Side-chain recognition between an antibody Fv and a cold-shock domain

The target was a cold-shock domain (CSD) protein from Bacteroidota, or possibly one domain of that protein. Its site combined aromatic side chains on the strands with neighbouring loops rich in lysine and arginine.

Target sequence: MWLKKVVNYFTGEDESFEKKGKVKFFNRKRGYGFIEPENMDRDVFVHVTSLEDKISKGDEVAFEVEASDKGLEARKVRLI

Starting antibody Fv: VH: QVQLVQSGAEVKKPGASVKVSCKGSGYTFTYHFIHWVRQAPGQRLEWIGEIHVYLRTPKYNQKFKGRVTLTVDISASTAYMELSSLRSEDTAVYYCARLSNFDDIPLDIWGQGTLVTVSS VL: DVVMTQSPLSLPVTPGEPASISCRSSQSLVDSDGFTGLNWYLQKPGQSPQLLIYGVSNRASGVPDRFSGSGSGTDFTLKISRVEAEDVGVYYCMQSLQLPFTFGQGTKVEIK

Backbone model:
Amino acid sequence: MWLKKVVNYFTGEDESFEKKGKVKFFNRKRGYGFIEPENMDRDVFVHVTSLEDKISKGDEVAFEVEASDKGLEARKVRLI
Amino acid sequence: QVQLVQSGAEVKKPGASVKVSCKGSGYTFTYHFIHWVRQAPGQRLEWIGEIHVYLRTPKYNQKFKGRVTLTVDISASTAYMELSSLRSEDTAVYYCARLSNFDDIPLDIWGQGTLVTVSS
Amino acid sequence: DVVMTQSPLSLPVTPGEPASISCRSSQSLVDSDGFTGLNWYLQKPGQSPQLLIYGVSNRASGVPDRFSGSGSGTDFTLKISRVEAEDVGVYYCMQSLQLPFTFGQGTKVEIK
């Protein structure tokens, strides 16, 4: 516990590495949707293969963001 | 207002290709699908294919195998349908239409149509 | 492919009277979630198709309540409670359960 916080302090990494947001929509039949992040001015694409939990419009989620040639994509998306 | 505006009528010879454009406005283009449908004179509506705008991944009606290509230019909010190796039976009005990915409402907005005439 | 069959193919009507159009599919249009992929479009003379009804019975935005849809499984009906002159055109049912999307032959509604 303490050692992990000390490591994050010296490396400059956020202890969470996560973003938070609200699911704008998720089309379960098609397997994709978009998340509206709290601290970003762009919606983030989410594919069903990146979900750890099932999500629906209005759910609050935590996730990681990757940049791609298409835009911002969410990974490891889970309910909070 | 949500709308799809297509390019103008085309006259082509057999064996040529045609590329029809479909510009979306009044909504977030990347959220939804663009579908393509045609209507030959006196015939029912015929589905050509779809493209997921964000992913740029198309799916095609097998009847058009290898002759149709669907693309998008996200920066221009425009979808394109290219049909190659044209035949006289390809004479039709070609429509683009949106499938709403919000609530899975199919073909809820249609373009005005593009007449493609194939004649020698 | 799913075959869609409409009847009648021609429907002359008197304004103010009801109209009914039948659509049948070659297989059930119900998906694993219980949603039914049956939709209705109207193509007025010289215009592109416009959505009237989606998911059997849901009216699209701006569609008058004289239009209603019903049915289940493979048998579906579009009803117009009182036909108006502006309702003339060709009506199509369309299945959106699976690709390719397929349309019925159309039912031409015209004033007699």

All structures and changes in binding described here were predicted, not measured. Antibody residues carry H: or L: for the heavy or light chain and are numbered sequentially along each, while target residues have no prefix. Each mutation was made in the working design, the best variant up to that point.

In the first round, H:Y31F in CDR-H1 scored far below the starting design. H:Tyr31 had rested against Lys24, Phe25 and Phe34 and made a hydrogen bond to Asp43. Phenylalanine lacks the hydroxyl, which suggested that this bond mattered, but the variant could not be placed reliably on the target and its contacts remained unknown.

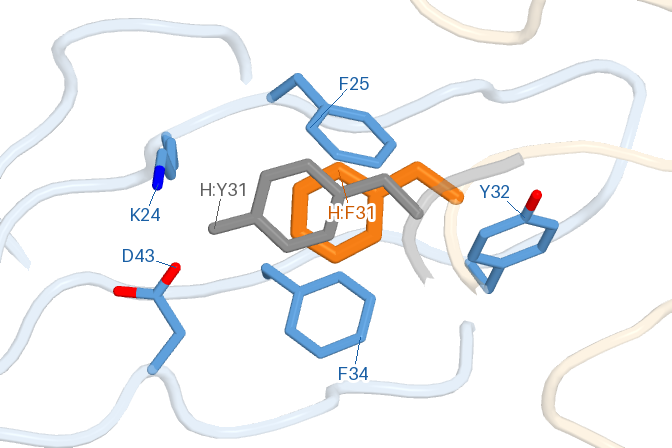
H:Y31F is shown with the old side chain in gray, the new one in orange, and target Lys24, Phe25, Tyr32, Phe34 and Asp43 in blue. The close-ups each come from a single predicted structure, whose polar contacts are dashed; the text goes by what most predictions agree on, which may be fewer bonds.

With H:D104P in CDR-H3, the modelled interface deteriorated sharply. The aspartate had formed salt bridges with Lys29 and Arg30 in a basic target loop. No dependable binding geometry emerged for the variant. Proline both removes the charge and restricts the backbone, and either effect could have been responsible.

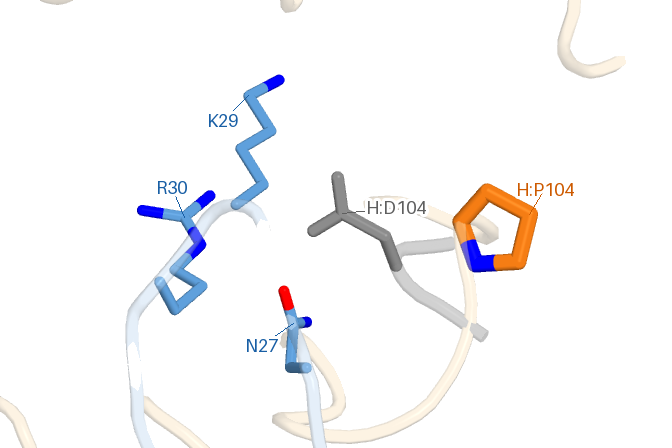
H:D104P is laid onto the earlier design's pose beside target Asn27, Lys29 and Arg30.

The mutation H:F102T, in the same antibody loop, improved the modelled interface and entered the working design. Both phenylalanine and threonine lay against Phe25, so the contacts did not explain the gain. A smaller, more polar side chain may have been easier for CDR-H3 to accommodate.

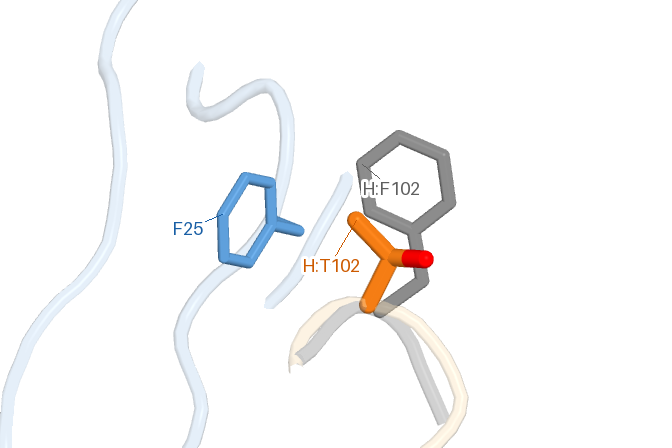
H:F102T appears next to target Phe25.

In CDR-H2, H:H52F scored above the working design and was carried forward with H:Thr102. The histidine had touched Tyr32 and hydrogen-bonded to it, whereas phenylalanine contacted both Tyr32 and Phe45. Broader nonpolar contact with these strand aromatics apparently outweighed the loss of that hydrogen bond and of another between H:Asn101 and Tyr32.

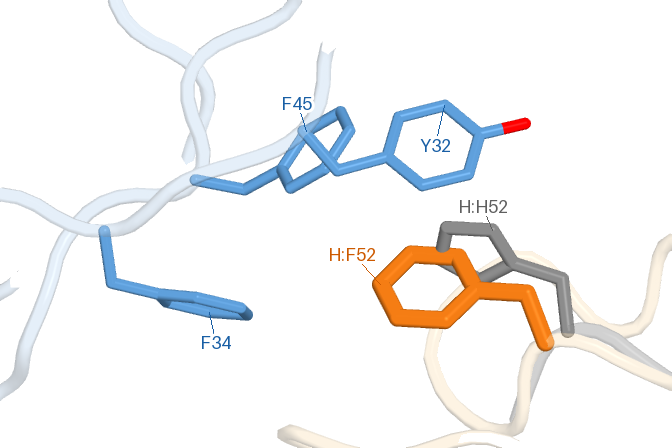
H:H52F is drawn with target Tyr32, Phe34 and Phe45.

H:Y31N caused a large deterioration of the modelled interface. In the working design, the tyrosine now hydrogen-bonded to Lys24 as well as Asp43. Asparagine retained contact with Phe25 and Phe34 but engaged neither charged residue, probably because its polar group could not reach as far.

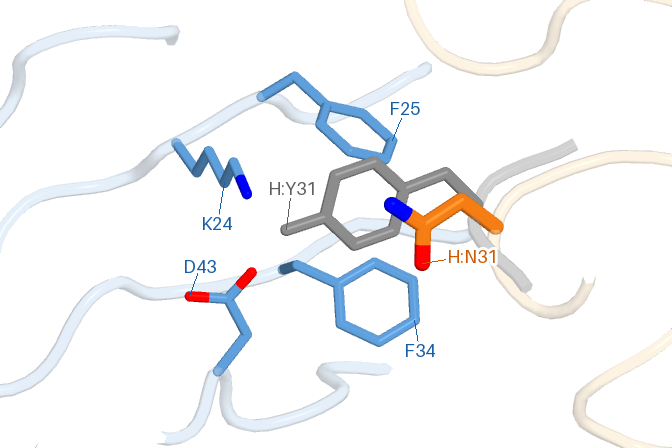
Target Lys24, Phe25, Phe34 and Asp43 surround H:Y31N.

At the same position, H:Y31E scored below the working design. Glutamate preserved the packing against Lys24, Phe25 and Phe34 and formed a salt bridge with Lys24, but it brought negative charge close to Asp43. H:Asn101 also ceased to pack against Asn27. Repulsion and the missing ring plausibly cost more than the salt bridge returned.

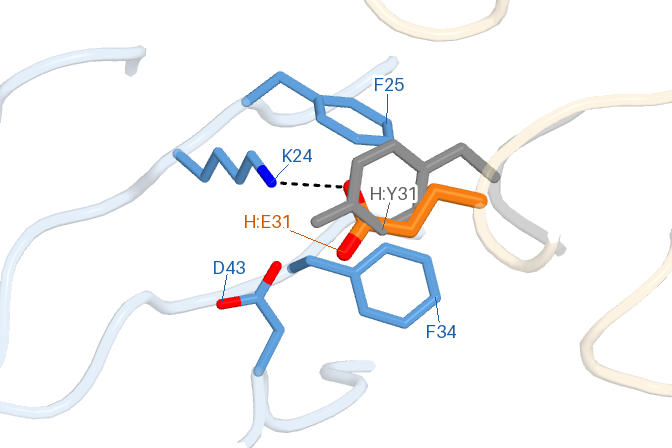
H:Y31E is seen among target Lys24, Phe25, Phe34 and Asp43.

The opposite charge, introduced by H:Y31R, scored far below the working design. Arginine kept the tyrosine's packing partners and paired with Asp43, but lay near the positive Lys24, and the packing of H:Asn101 against Asn27 was again lost. With opposite charges so close together, this part of the target seemed to suit a neutral hydroxyl able to bond with either.

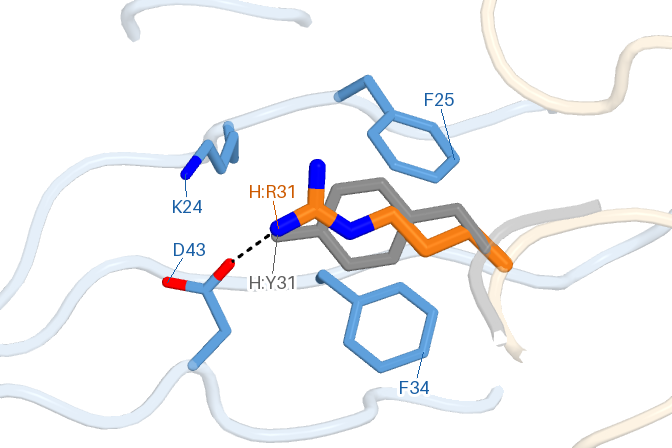
H:Y31R is shown alongside target Lys24, Phe25, Phe34 and Asp43.

The modelled interface deteriorated with H:L55W in CDR-H2. Leucine had contacted Tyr32 and Phe45 while its backbone hydrogen-bonded to Lys70. Tryptophan lay against Phe45, Lys70 and Glu73, giving up Tyr32 and the backbone bond, and H:Asn101 no longer packed against Asn27. The indole may have been too bulky to sit where leucine had.

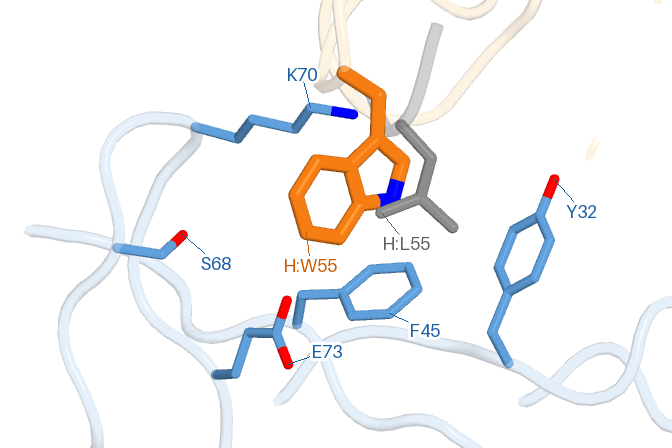
H:L55W appears with target Tyr32, Phe45, Ser68, Lys70 and Glu73.

The next round, H:L99I in CDR-H3, scored below the working design. Leucine and isoleucine each only grazed Arg30, and a salt bridge appeared elsewhere between L:Asp31 and Lys29. These contacts left the decline unexplained, although branching nearer the backbone might have suited the loop less well.

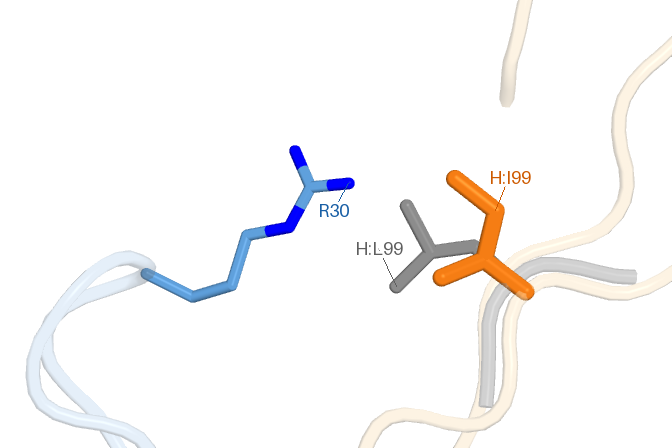
H:L99I is drawn beside target Arg30.

With H:D104Y, the modelled interface deteriorated. By this stage the aspartate made only marginal contact with Asn27 and Lys29, and tyrosine settled more closely against Asn27. Since proline had also removed the acid, a negative charge near the basic loop may have been useful even without a direct salt bridge.

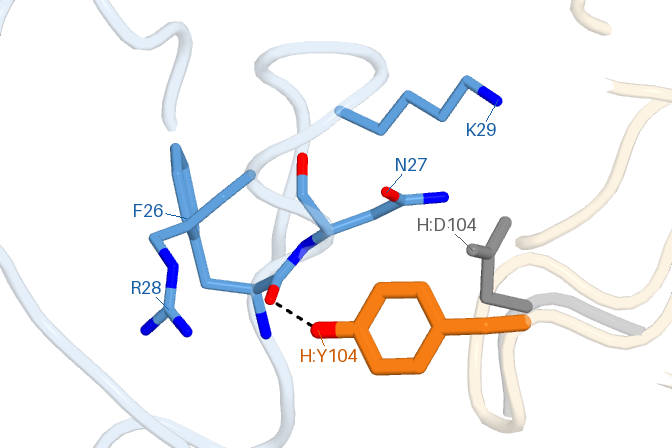
H:D104Y is shown near target Phe26, Asn27, Arg28 and Lys29.

H:Y31L scored far below the working design. Leucine still touched Lys24, Phe25 and Phe34 but could not supply the tyrosine's side-chain hydrogen bonds. Elsewhere, H:Phe33 lost contact with Tyr32, and H:Asn101 lost its packing and backbone hydrogen bond with Asn27. Hydrophobic contact alone appeared insufficient here, as the phenylalanine variant had suggested.

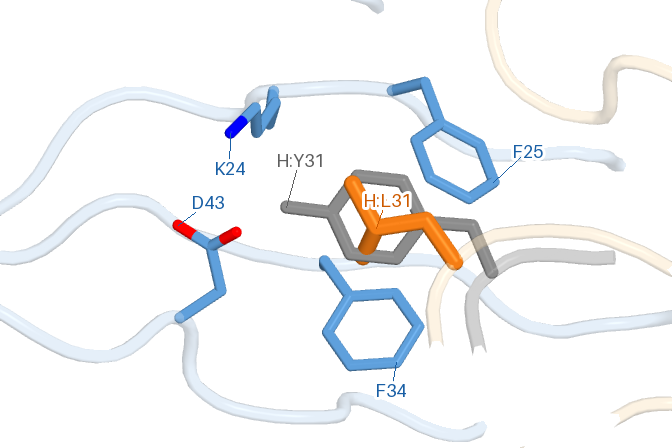
Target Lys24, Phe25, Phe34 and Asp43 frame H:Y31L.

On introduction of H:N101Y in CDR-H3, the modelled interface deteriorated greatly. Asparagine had lain against Phe25 and Asn27, bonding to the latter through both backbone and side chain. Tyrosine extended the packing to Arg30 and Tyr32 and bonded to the Tyr32 backbone, but the bonds to Asn27 disappeared, as did the contact of H:Phe33 with Tyr32. The large ring probably gained its contacts by disturbing its neighbours.

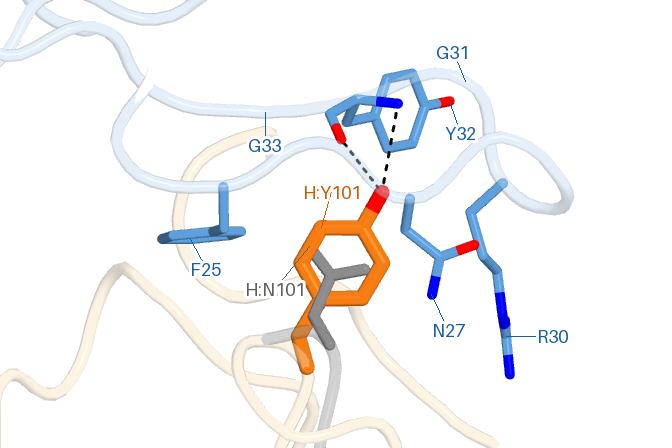
H:N101Y is pictured with target residues including Phe25, Asn27, Arg30 and Tyr32.

H:N101D scored about level with the working design and was not retained. Aspartate kept the contact with Phe25 but lost those with Asn27, and H:Thr102 parted from Phe25. In apparent compensation, the H:Tyr31 backbone bonded to Tyr32, H:Tyr54 met Gly71, and H:Asp103 met Arg28. The asparagine's bonds to Asn27 thus seemed replaceable.

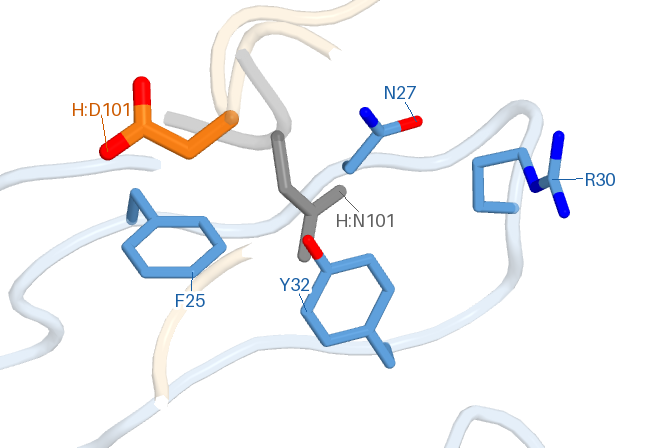
H:N101D appears among target Phe25, Asn27, Arg30 and Tyr32.

The mutation H:L99D left the modelled interface about as favorable as before, and leucine stayed. Aspartate turned a glancing contact with Arg30 into a salt bridge. The attraction may only have repaid the cost of stripping water from the charged groups.

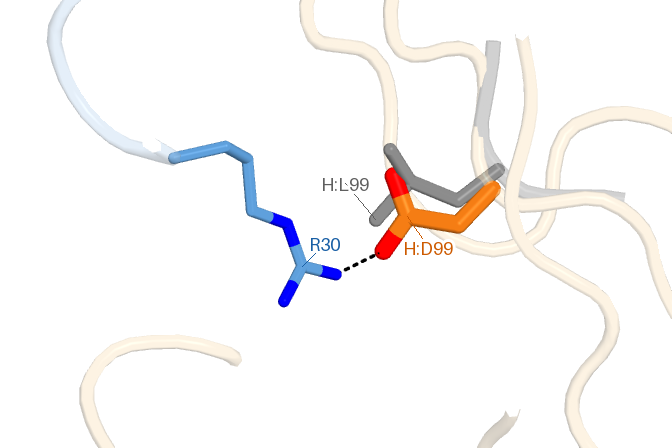
H:L99D is shown next to target Arg30.

In CDR-H2, H:R56L scored roughly the same as the working design and was set aside. Arginine had stood near the like charge of Lys70, which leucine scarcely reached. Any repulsion removed was probably small, or was offset by the accompanying loss of packing between H:Asn101 and Asn27.

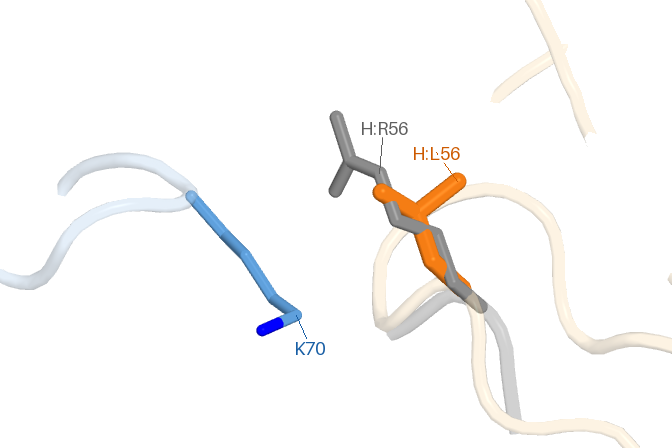
H:R56L is drawn with target Lys70.

With H:L99E, the modelled interface improved, and the mutation was kept. Glutamate formed a salt bridge with Arg30, which leucine had only brushed. Because aspartate had done so without benefit, the extra methylene presumably allowed a better pairing geometry or loop position. The H:Tyr31 backbone gained a hydrogen bond to Tyr32, while H:Asp103 contacted Asn27 and bonded to the Arg28 backbone. In exchange, H:Asn101 gave up its packing and side-chain bond with Asn27, and H:Thr102 left Phe25.

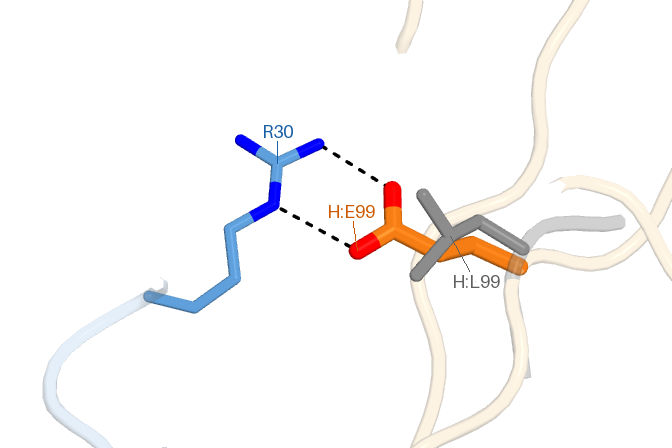
H:L99E is seen beside target Arg30.

The best design of the series combined H:F102T, H:H52F and H:L99E. It scored far above the starting design, and its interface was predicted with confidence.

Final antibody Fv: VH: QVQLVQSGAEVKKPGASVKVSCKGSGYTFTYHFIHWVRQAPGQRLEWIGEIFVYLRTPKYNQKFKGRVTLTVDISASTAYMELSSLRSEDTAVYYCARESNTDDIPLDIWGQGTLVTVSS VL: DVVMTQSPLSLPVTPGEPASISCRSSQSLVDSDGFTGLNWYLQKPGQSPQLLIYGVSNRASGVPDRFSGSGSGTDFTLKISRVEAEDVGVYYCMQSLQLPFTFGQGTKVEIK

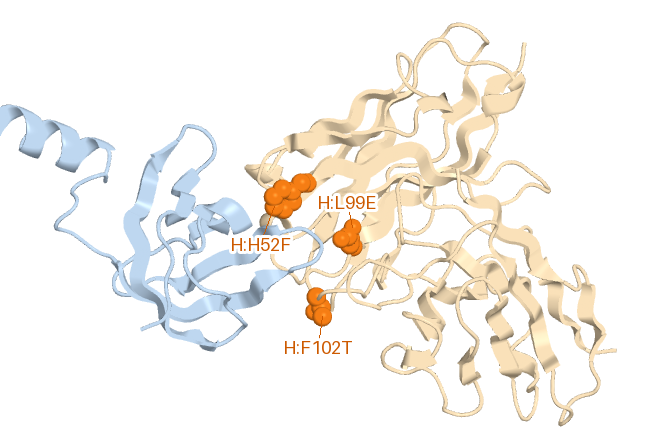
The whole final complex is shown with the target in pale blue, the antibody in pale orange, and the side chains that differ from the start as orange spheres.

Overall, the predictions favored aromatic and aliphatic side chains over the target's strands and acids facing its basic loop. H:Tyr31 outperformed every replacement tried, apparently by offering both a ring for Phe25 and Phe34 and a neutral hydroxyl for Asp43. H:Phe33, H:Phe52, H:Tyr54 and H:Leu55 together covered Tyr32, Phe34 and Phe45. At the basic loop, H:Glu50 and H:Glu99 paired with Arg30, L:Asp31 and L:Asp33 paired with Lys29, and H:Asp103 bonded to the backbone, although among these acidic positions only H:99 was varied.

Within CDR-H3, the predictions also favored a compact asparagine or aspartate at H:101, threonine over phenylalanine at H:102, and aspartate over proline or tyrosine at H:104. They argued against replacing H:Tyr31, placing large rings at H:55 or H:101, and using isoleucine at H:99. An added contact or salt bridge was not in itself enough to strengthen predicted binding.